Mutations in an antibody Fv designed against the putative HNH nuclease YajD

The target was the putative HNH nuclease YajD from Bacillota: MALKKTCACGKIIDYNQKYCKECEKKYEQERRESNKQYDRHVRYSKDNIKYSKFYHSAEWVKVRQVAIVRDHALCQDCLKENRITPYDTVHHIVPIKQDWDKRLDVDNLVCLCESCHQKRHKELK

The starting Fv, numbered sequentially along each chain, was: VH: EVQLLESGPELVRLGASVKVSCKASGYTFTFDFIYWVKQSHGKSLEWIGYIYILLGKASYNQKFKGKATLTVDKSSSTAFMHLNSLTSEDSAVYYCARFYDNGYGPIPFAYWGQGTSVTVSS VL: DIVMTQAAPSVPVTPGESVSISCRSSKSLVGSNGDSRLYWFLQRPGQSPQLLIYRASNRFSGVPDRFSGSGSGTAFTLRISKVEAEDVGVYYCMQSIETPLTFGGGTKLDVK

Predicted complex (target, then binder):
């Protein structure tokens, strides 16, 4: 039997699917609106165009979802301390500005809450 | 179609306990959080806590530790909130709400139950 | 705890007019990735709250485009253009940058 998983709406779908048909339509609309906010917040800068395009790419959306499913939507640093905390971001362990080639490496991704995300940023030099 | 259906109104005695249910339909519980919110009459909303469905583990607003207990029954797709030692200050409408992830991050309180009115009488 | 303040408890409005509802937080709501963890809800009379705006400026699915959110940091605005009679209710802001999750006191939109 092929592996199954649950869509956010509760429908059973194949593990290889991201969403059911109805949820895919909703997510596409919400994704477009989220992209508008992201572009508005990123200060327009010639150096930021490359990274902005990456974060809107289909490849990023796909690998980001793989990391969320792997991490069960939980902050992994909190989980190591037996705390159950919803994630806030999918963090690149090695930043994409430091190693662009690792931008889509799922092993370079981890779900973190805001507090743990800030802690990891402070530890980078 | 996702729905969160809460149990009906409750009239309970001072000092008693009450259990409010929140039944999910249109999806299977997996990587999901159910939030609980209190709204006293004519007042704002207060977050009580959330429960992570897969592990049945909860996190609470400190104000409600000792007052509220959150549980889940995965076989019936139902989340529960138990309130103990009821006083008149516990009279309120209690909502459950659902976590949602649109692929760009979590959205707390994305979908809400219809509310359960709890009235504490002496 | 982060205090969310909606200074106006009530705002009268005539259908067809535009209105803005303000919300302030006692601490910055900006996450390390640059977004603001601020959410707007509408509670119509006799109904449960419904999500309108997530992360300061994004309309939730099914929300009409006459609703828009703006602001960052500690000051936020919900704008409703061309108000309709069905927009009557109480509007709440909420923050999710840290626990406990906290709501504003609400602003009642009194559509005349």
């Amino acid at each position: 039997m092929a592996l199954k998983k649950t869509c956010a709406c509760g429908k059973i779908i194949d593990y290889n699917q991201k969403y059911c048909k109805e949820c895919e339509k909703k997510y596409e609309q919400e994704r477009r609106e989220s992209n508008k906010q992201y572009d508005r917040h990123v200060r327009y800068s010639k150096d930021n165009i490359k990274y902005s395009k990456f974060y809107h790419s289909a490849e990023w959306v796909k690998v980001r979802q793989v990391a969320i499913v792997r991490d069960h939507a939980l902050c992994q640093d909190c989980l190591k301390e037996n705390r159950i905390t919803p994630y806030d971001t999918v963090h690149h362990i090695v930043p994409i500005k430091q190693d662009w080639d690792k931008r889509l490496d799922v092993d370079n991704l981890v779900c973190l809450c805001e507090s743990c995300h800030q802690k990891r940023h402070k530890e980078l030099k | 179609e996702v729905q969160l259906l809460e149990s009906g109104p409750e009239l309970v005695r001072l000092g008693a306990s009450v259990k409010v249910s929140c039944k999910a339909s249109g999806y299977t519980f997996t990587f999901d959080f159910i939030y609980w919110v209190k709204q006293s009459h004519g007042k704002s909303l207060e977050w009580i806590g959330y429960i992570y469905i897969l592990l049945g583990k909860a996190s609470y607003n400190q104000k409600f530790k000792g007052k509220a207990t959150l549980t889940v029954d995965k076989s019936s797709s139902t989340a529960f909130m138990h309130l103990n030692s009821l006083t008149s200050e516990d009279s309120a409408v209690y909502y459950c709400a659902r976590f949602y992830d649109n692929g760009y991050g979590p959205i707390p309180f994305a979908y809400w139950g219809q509310g359960t009115s709890v009235t504490v009488s002496s | 705890d982060i205090v969310m303040t909606q200074a106006a408890p009530s705002v009268p409005v005539t259908p067809g007019e535009s209105v803005s509802i303000s919300c302030r937080s006692s601490k910055s709501l900006v996450g390390s990735n640059g977004d603001s963890r601020l959410y707007w809800f509408l509670q119509r009379p006799g109904q449960s709250p419904q999500l309108l705006i997530y992360r300061a400026s994004n309309r939730f699915s099914g929300v009409p485009d006459r609703f828009s959110g703006s602001g960052s940091g500690t000051a936020f605005t919900l704008r409703i253009s061309k108000v309709e009679a069905e927009d009557v209710g109480v509007y709440y802001c909420m923050q999710s940058i840290e626990t406990p999750l906290t709501f504003g006191g609400g602003t009642k939109l009194d559509v005349k």

All structures and binding outcomes described here were predicted, and none was measured.

The first round combined heavy-chain F33V with light-chain G34V, and predicted recognition of the target was poorer. F33, in CDR-H1, had rested against target L74, I84 and P86, whereas G34, in CDR-L1, had no stable contact. The variant could not be placed reliably on the target. Valine may have been too small for that hydrophobic patch, but either mutation could have been responsible.

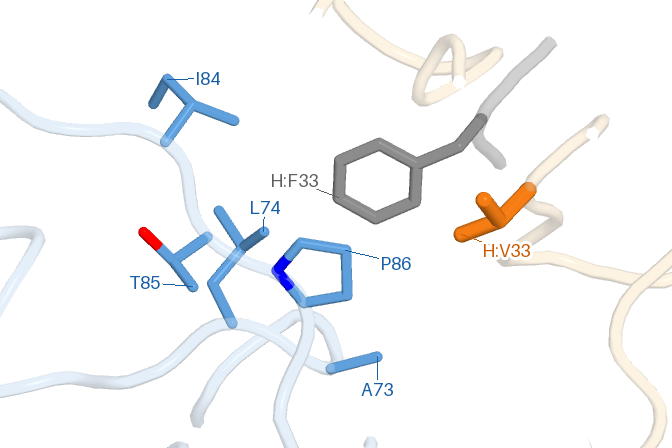
Heavy-chain F33V, with the old side chain gray, the new one orange, and target residues including L74, I84 and P86 blue. Only one of the repeated predictions is pictured each time, with dashes for its possible hydrogen bonds; a bond that most other predictions lack is treated as absent in the text.

With light-chain N33E introduced in round two, predicted affinity held about steady. This CDR-L1 position had lacked a consistent partner, and the glutamate formed a hydrogen bond to target T89 as the pose shifted. The cost of desolvating a charge may have offset that bond. The starting design remained the baseline.

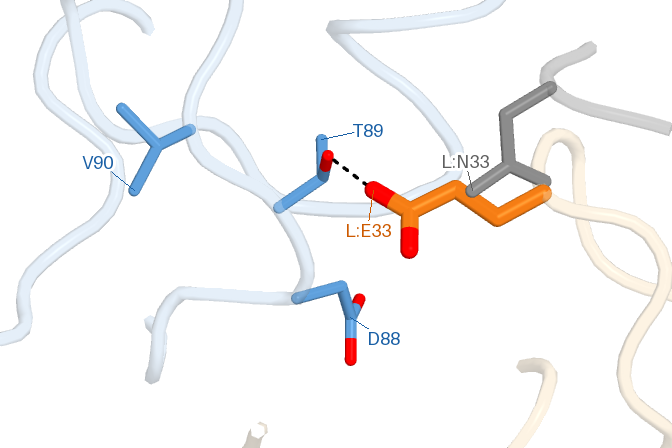
Light-chain N33E beside target D88, T89 and V90.

Under heavy-chain G26S, in round three, computed affinity hardly moved. Neither glycine nor serine at this CDR-H1 position made lasting contact with the target, and the mutation was set aside.

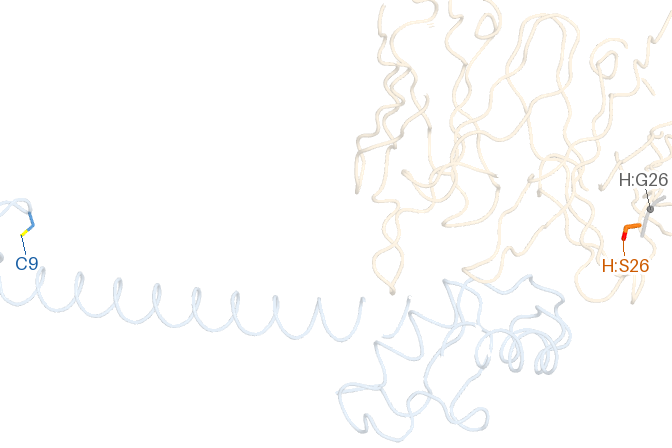
Heavy-chain G26S with target C9.

Once heavy-chain G105H and light-chain G31S were introduced in round four, the Fv became a far tighter binder in the prediction. Both positions only grazed the target: in CDR-H3, G105 had brushed R64 and Y87 and the histidine brushed R64, while light-chain residue 31 stayed at the edge of E114. Elsewhere, heavy-chain Y104 gained packing against target H56 and light-chain R55 formed a salt bridge with target D88, although light-chain R37 stopped packing there. The benefit may therefore have come through loop conformation, and could not be assigned to either mutation alone. Both entered the baseline.

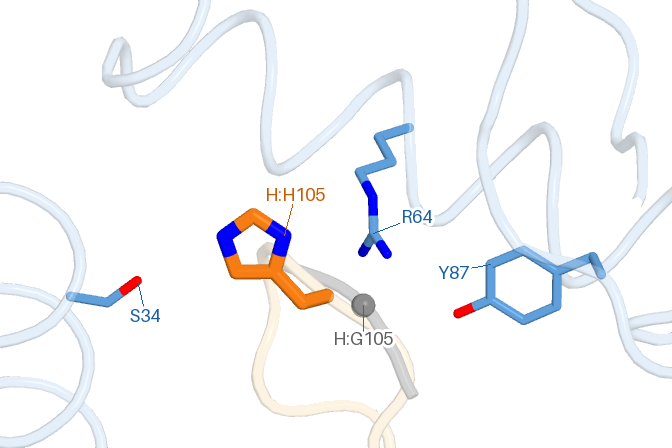
Heavy-chain G105H with target S34, R64 and Y87.

In the round-five variant, carrying heavy-chain F33L and P106V, predicted recognition was far poorer. F33 had covered target L74, T85 and P86, but leucine reached only P86. In CDR-H3, valine lay against target P86 and Y87, where proline had met Y87 and D88. The pose shifted, separating heavy-chain F31 from target H72 and heavy-chain F99 from target Y87. Reduced aromatic packing was a plausible cause, and neither mutation was kept.

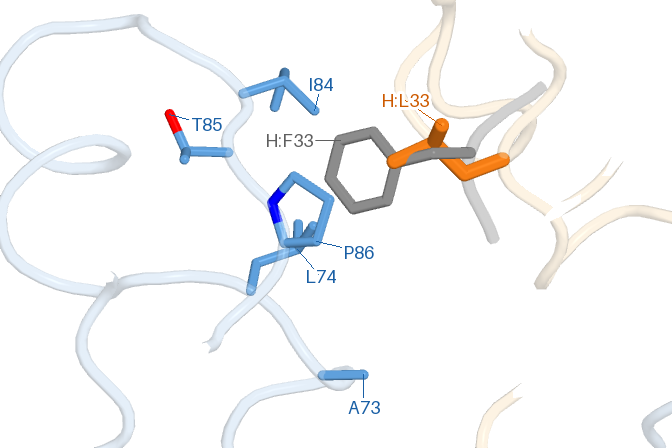
Heavy-chain F33L near target L74, T85 and P86.

With heavy-chain P106A introduced alone in round six, modelled affinity rose. Alanine preserved the packing against target Y87 and D88, and heavy-chain D101 now also packed against Y87. A small residue free of proline's backbone constraint may have let CDR-H3 settle around that tyrosine. The mutation was carried forward.

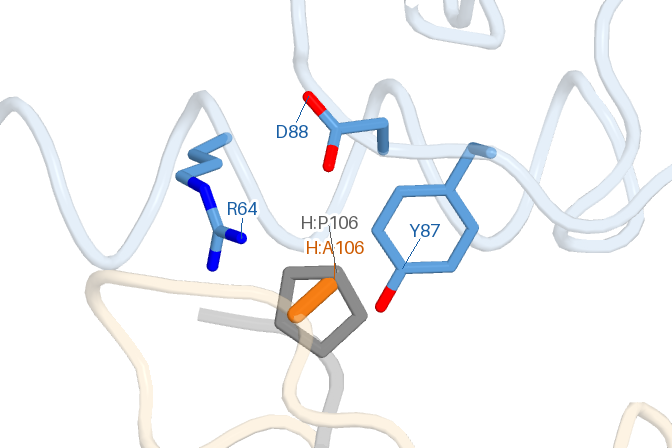
Heavy-chain P106A with target R64, Y87 and D88.

Under heavy-chain F99R, in round seven, predicted affinity moved upward. The CDR-H3 phenylalanine had lain against target P86 and Y87; arginine kept the Y87 packing and added a hydrogen bond to its backbone. The pose shifted, removing the packing of heavy-chain D101 on target Y87 and heavy-chain A106 on target D88, along with a bond from light-chain S32 to the target Q118 backbone. A long side chain able both to pack and to donate a hydrogen bond apparently outweighed these losses, and F99R joined the baseline.

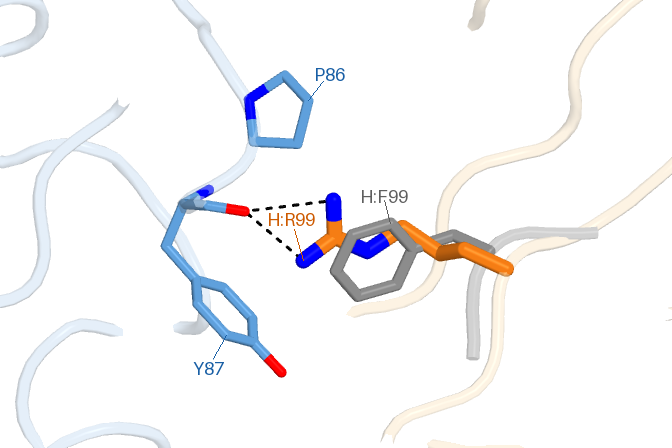
Heavy-chain F99R beside target P86 and Y87.

Once heavy-chain Y50R was introduced in round eight, the Fv was predicted to be neither appreciably tighter nor weaker. This CDR-H2 position lost its hydrogen bond to the target I84 backbone but still touched P86. New packing of heavy-chain F33 against I84 may have compensated. The baseline was unchanged.

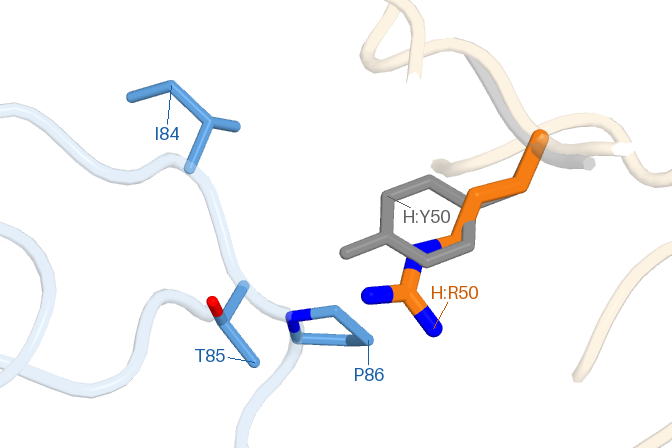
Heavy-chain Y50R with target I84, T85 and P86.

In the round-nine variant, which carried the reversions heavy-chain R99F and light-chain S31G, computed recognition was poorer. Phenylalanine regained target P86 but lost the bond to the Y87 backbone, while glycine only skimmed target E114 and Q118. In the shifted pose, other residues gained contacts with target Y87 and D88, but light-chain N33 lost a hydrogen bond to target T89. The result agreed with a useful role for R99, without isolating that of S31. Both reversions were discarded.

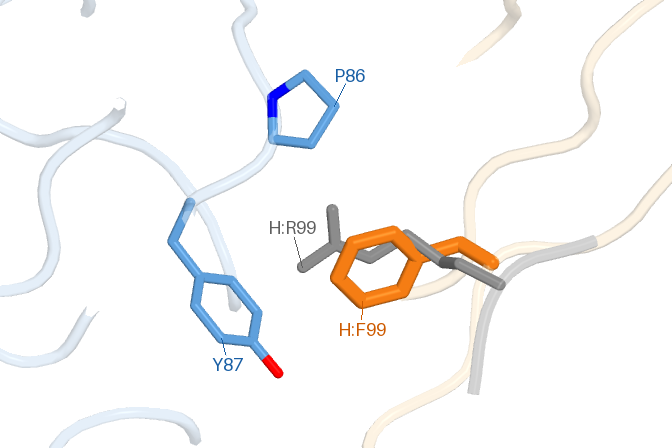
Heavy-chain R99F beside target P86 and Y87.

With heavy-chain F33Y and Y104P introduced in round ten, predicted affinity fell sharply. The pose moved, and Y33 bonded to the target A73 backbone, keeping P86 but giving up L74 and T85. In CDR-H3, Y104 had nestled against target Y55, H56 and V61, whereas proline made only a backbone hydrogen bond to R64. The new polar contacts seemed a poor exchange for the lost packing, although each mutation's share was unknown. Neither was retained.

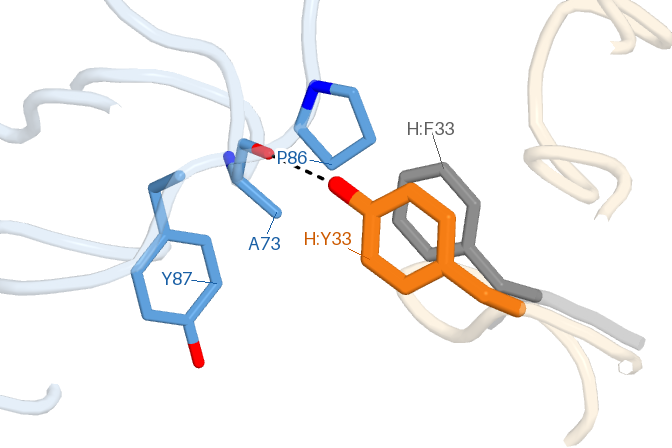
Heavy-chain F33Y with target A73, P86 and Y87, the old binder superimposed on the new pose.

Under heavy-chain K57S, in round eleven, modelled affinity stayed about level. Serine, like lysine, contacted target I84 from CDR-H2, and a shift in pose brought heavy-chain F33 and L55 against I84 too. Lysine's length and charge thus appeared dispensable, but the baseline stood.

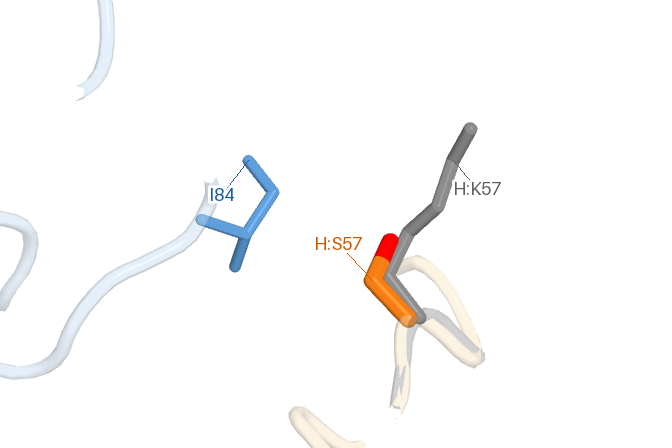
Heavy-chain K57S beside target I84.

Once heavy-chain F31Y was introduced in round twelve, the Fv was expected to bind about as tightly as before. The CDR-H1 ring still lay against target V69 and H72, though no longer A73, suggesting that this site could accommodate an added hydroxyl. The mutation was not adopted.

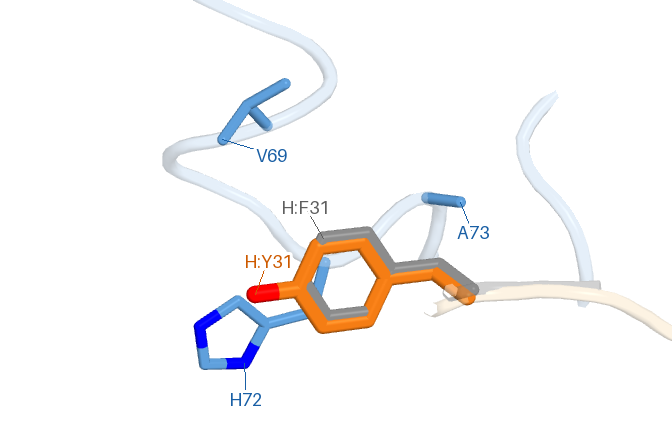
Heavy-chain F31Y with target V69, H72 and A73.

In the heavy-chain Y52I variant of round thirteen, predicted recognition was far poorer. The CDR-H2 tyrosine had bonded to the target H72 backbone while packing against L74 and I84; isoleucine touched only P86. As the pose shifted, heavy-chain L55 replaced F33 against target L74, and heavy-chain Y50 lost its bond to the target I84 backbone. The tyrosine's ring and hydroxyl probably anchored this region in a way that a shorter aliphatic side chain could not, and Y52 stayed.

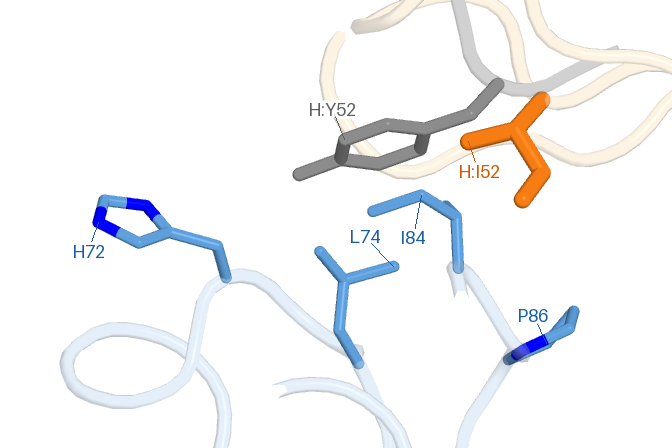
Heavy-chain Y52I with target H72, L74, I84 and P86.

With light-chain S32Y introduced in round fourteen, computed affinity held roughly steady. This CDR-L1 residue kept its backbone hydrogen bond to target E114 and its packing against H117, but traded serine's side-chain bond to E114 for packing and a hydrogen bond with H121. The trade appeared even, and the baseline kept serine.

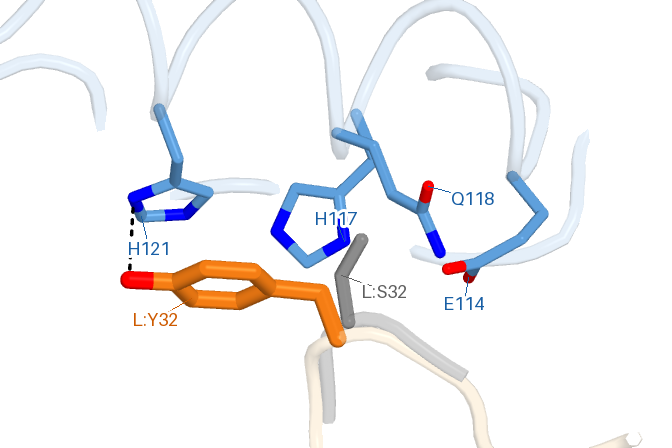
Light-chain S32Y with target E114, H117, Q118 and H121, the old binder superimposed on the new pose.

Under light-chain S31P, in round fifteen, predicted affinity was essentially unmoved. Proline packed against target E114, which serine had only grazed, and heavy-chain F33 gained contact with target I84. Loss of the bond between light-chain N33 and target T89 may have cancelled these gains, and the mutation was left out.

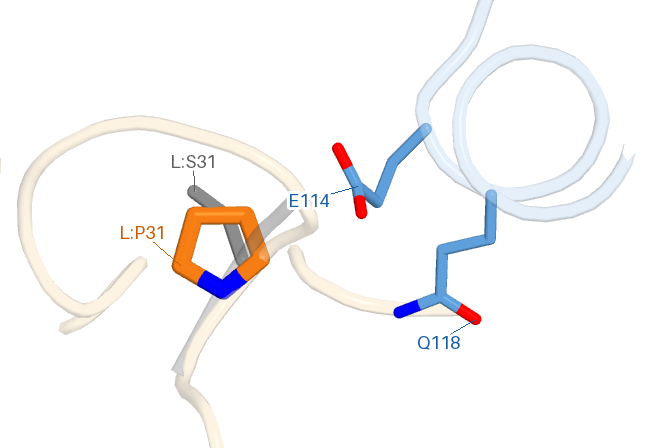
Light-chain S31P beside target E114 and Q118.

The best design was the baseline reached in round seven, carrying heavy-chain F99R, G105H and P106A and light-chain G31S. Its interface was modelled with confidence, and it was predicted to bind far better than the starting Fv.

Its sequence was: VH: EVQLLESGPELVRLGASVKVSCKASGYTFTFDFIYWVKQSHGKSLEWIGYIYILLGKASYNQKFKGKATLTVDKSSSTAFMHLNSLTSEDSAVYYCARRYDNGYHAIPFAYWGQGTSVTVSS VL: DIVMTQAAPSVPVTPGESVSISCRSSKSLVSSNGDSRLYWFLQRPGQSPQLLIYRASNRFSGVPDRFSGSGSGTAFTLRISKVEAEDVGVYYCMQSIETPLTFGGGTKLDVK

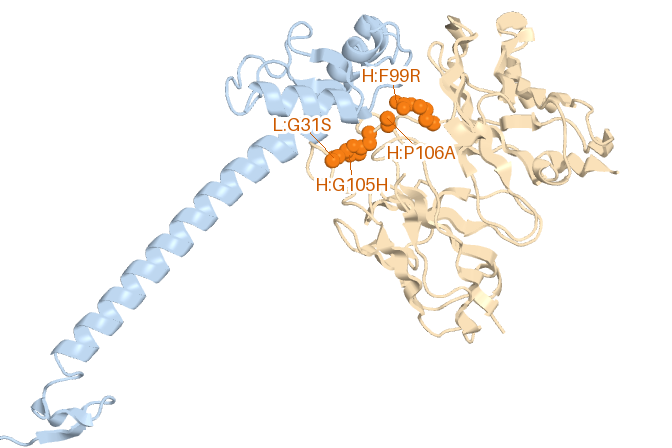
The final complex, with the target pale blue, the binder pale orange and side chains that differ from the start as orange spheres.

Overall, the predictions favored aromatic heavy-chain residues against target H72, L74, I84 and P86. The evidence was clearest for Y52, which combined packing with a bond to the target backbone. Heavy-chain F33 also seemed worth preserving, as did Y104 against target Y55, H56 and V61, although both were only replaced alongside other mutations. Around target Y87, the predictions preferred a hydrogen-bonding arginine at heavy-chain 99 and a small alanine at 106, with heavy-chain D101 linking target R64 and Y87. Heavy-chain H105 and light-chain S31 were favored as a pair despite little direct contact. The light chain supplied mostly polar partners: S32 for target E114, N33 for T89 and R37 for D88.

Heavy-chain positions 26, 31, 50 and 57 and light-chain positions 31 to 33 each tolerated an alternative without predicted gain, even where it brought a new hydrogen bond. The changes the predictions most disfavored were those that gave up aromatic packing on the target's hydrophobic surfaces.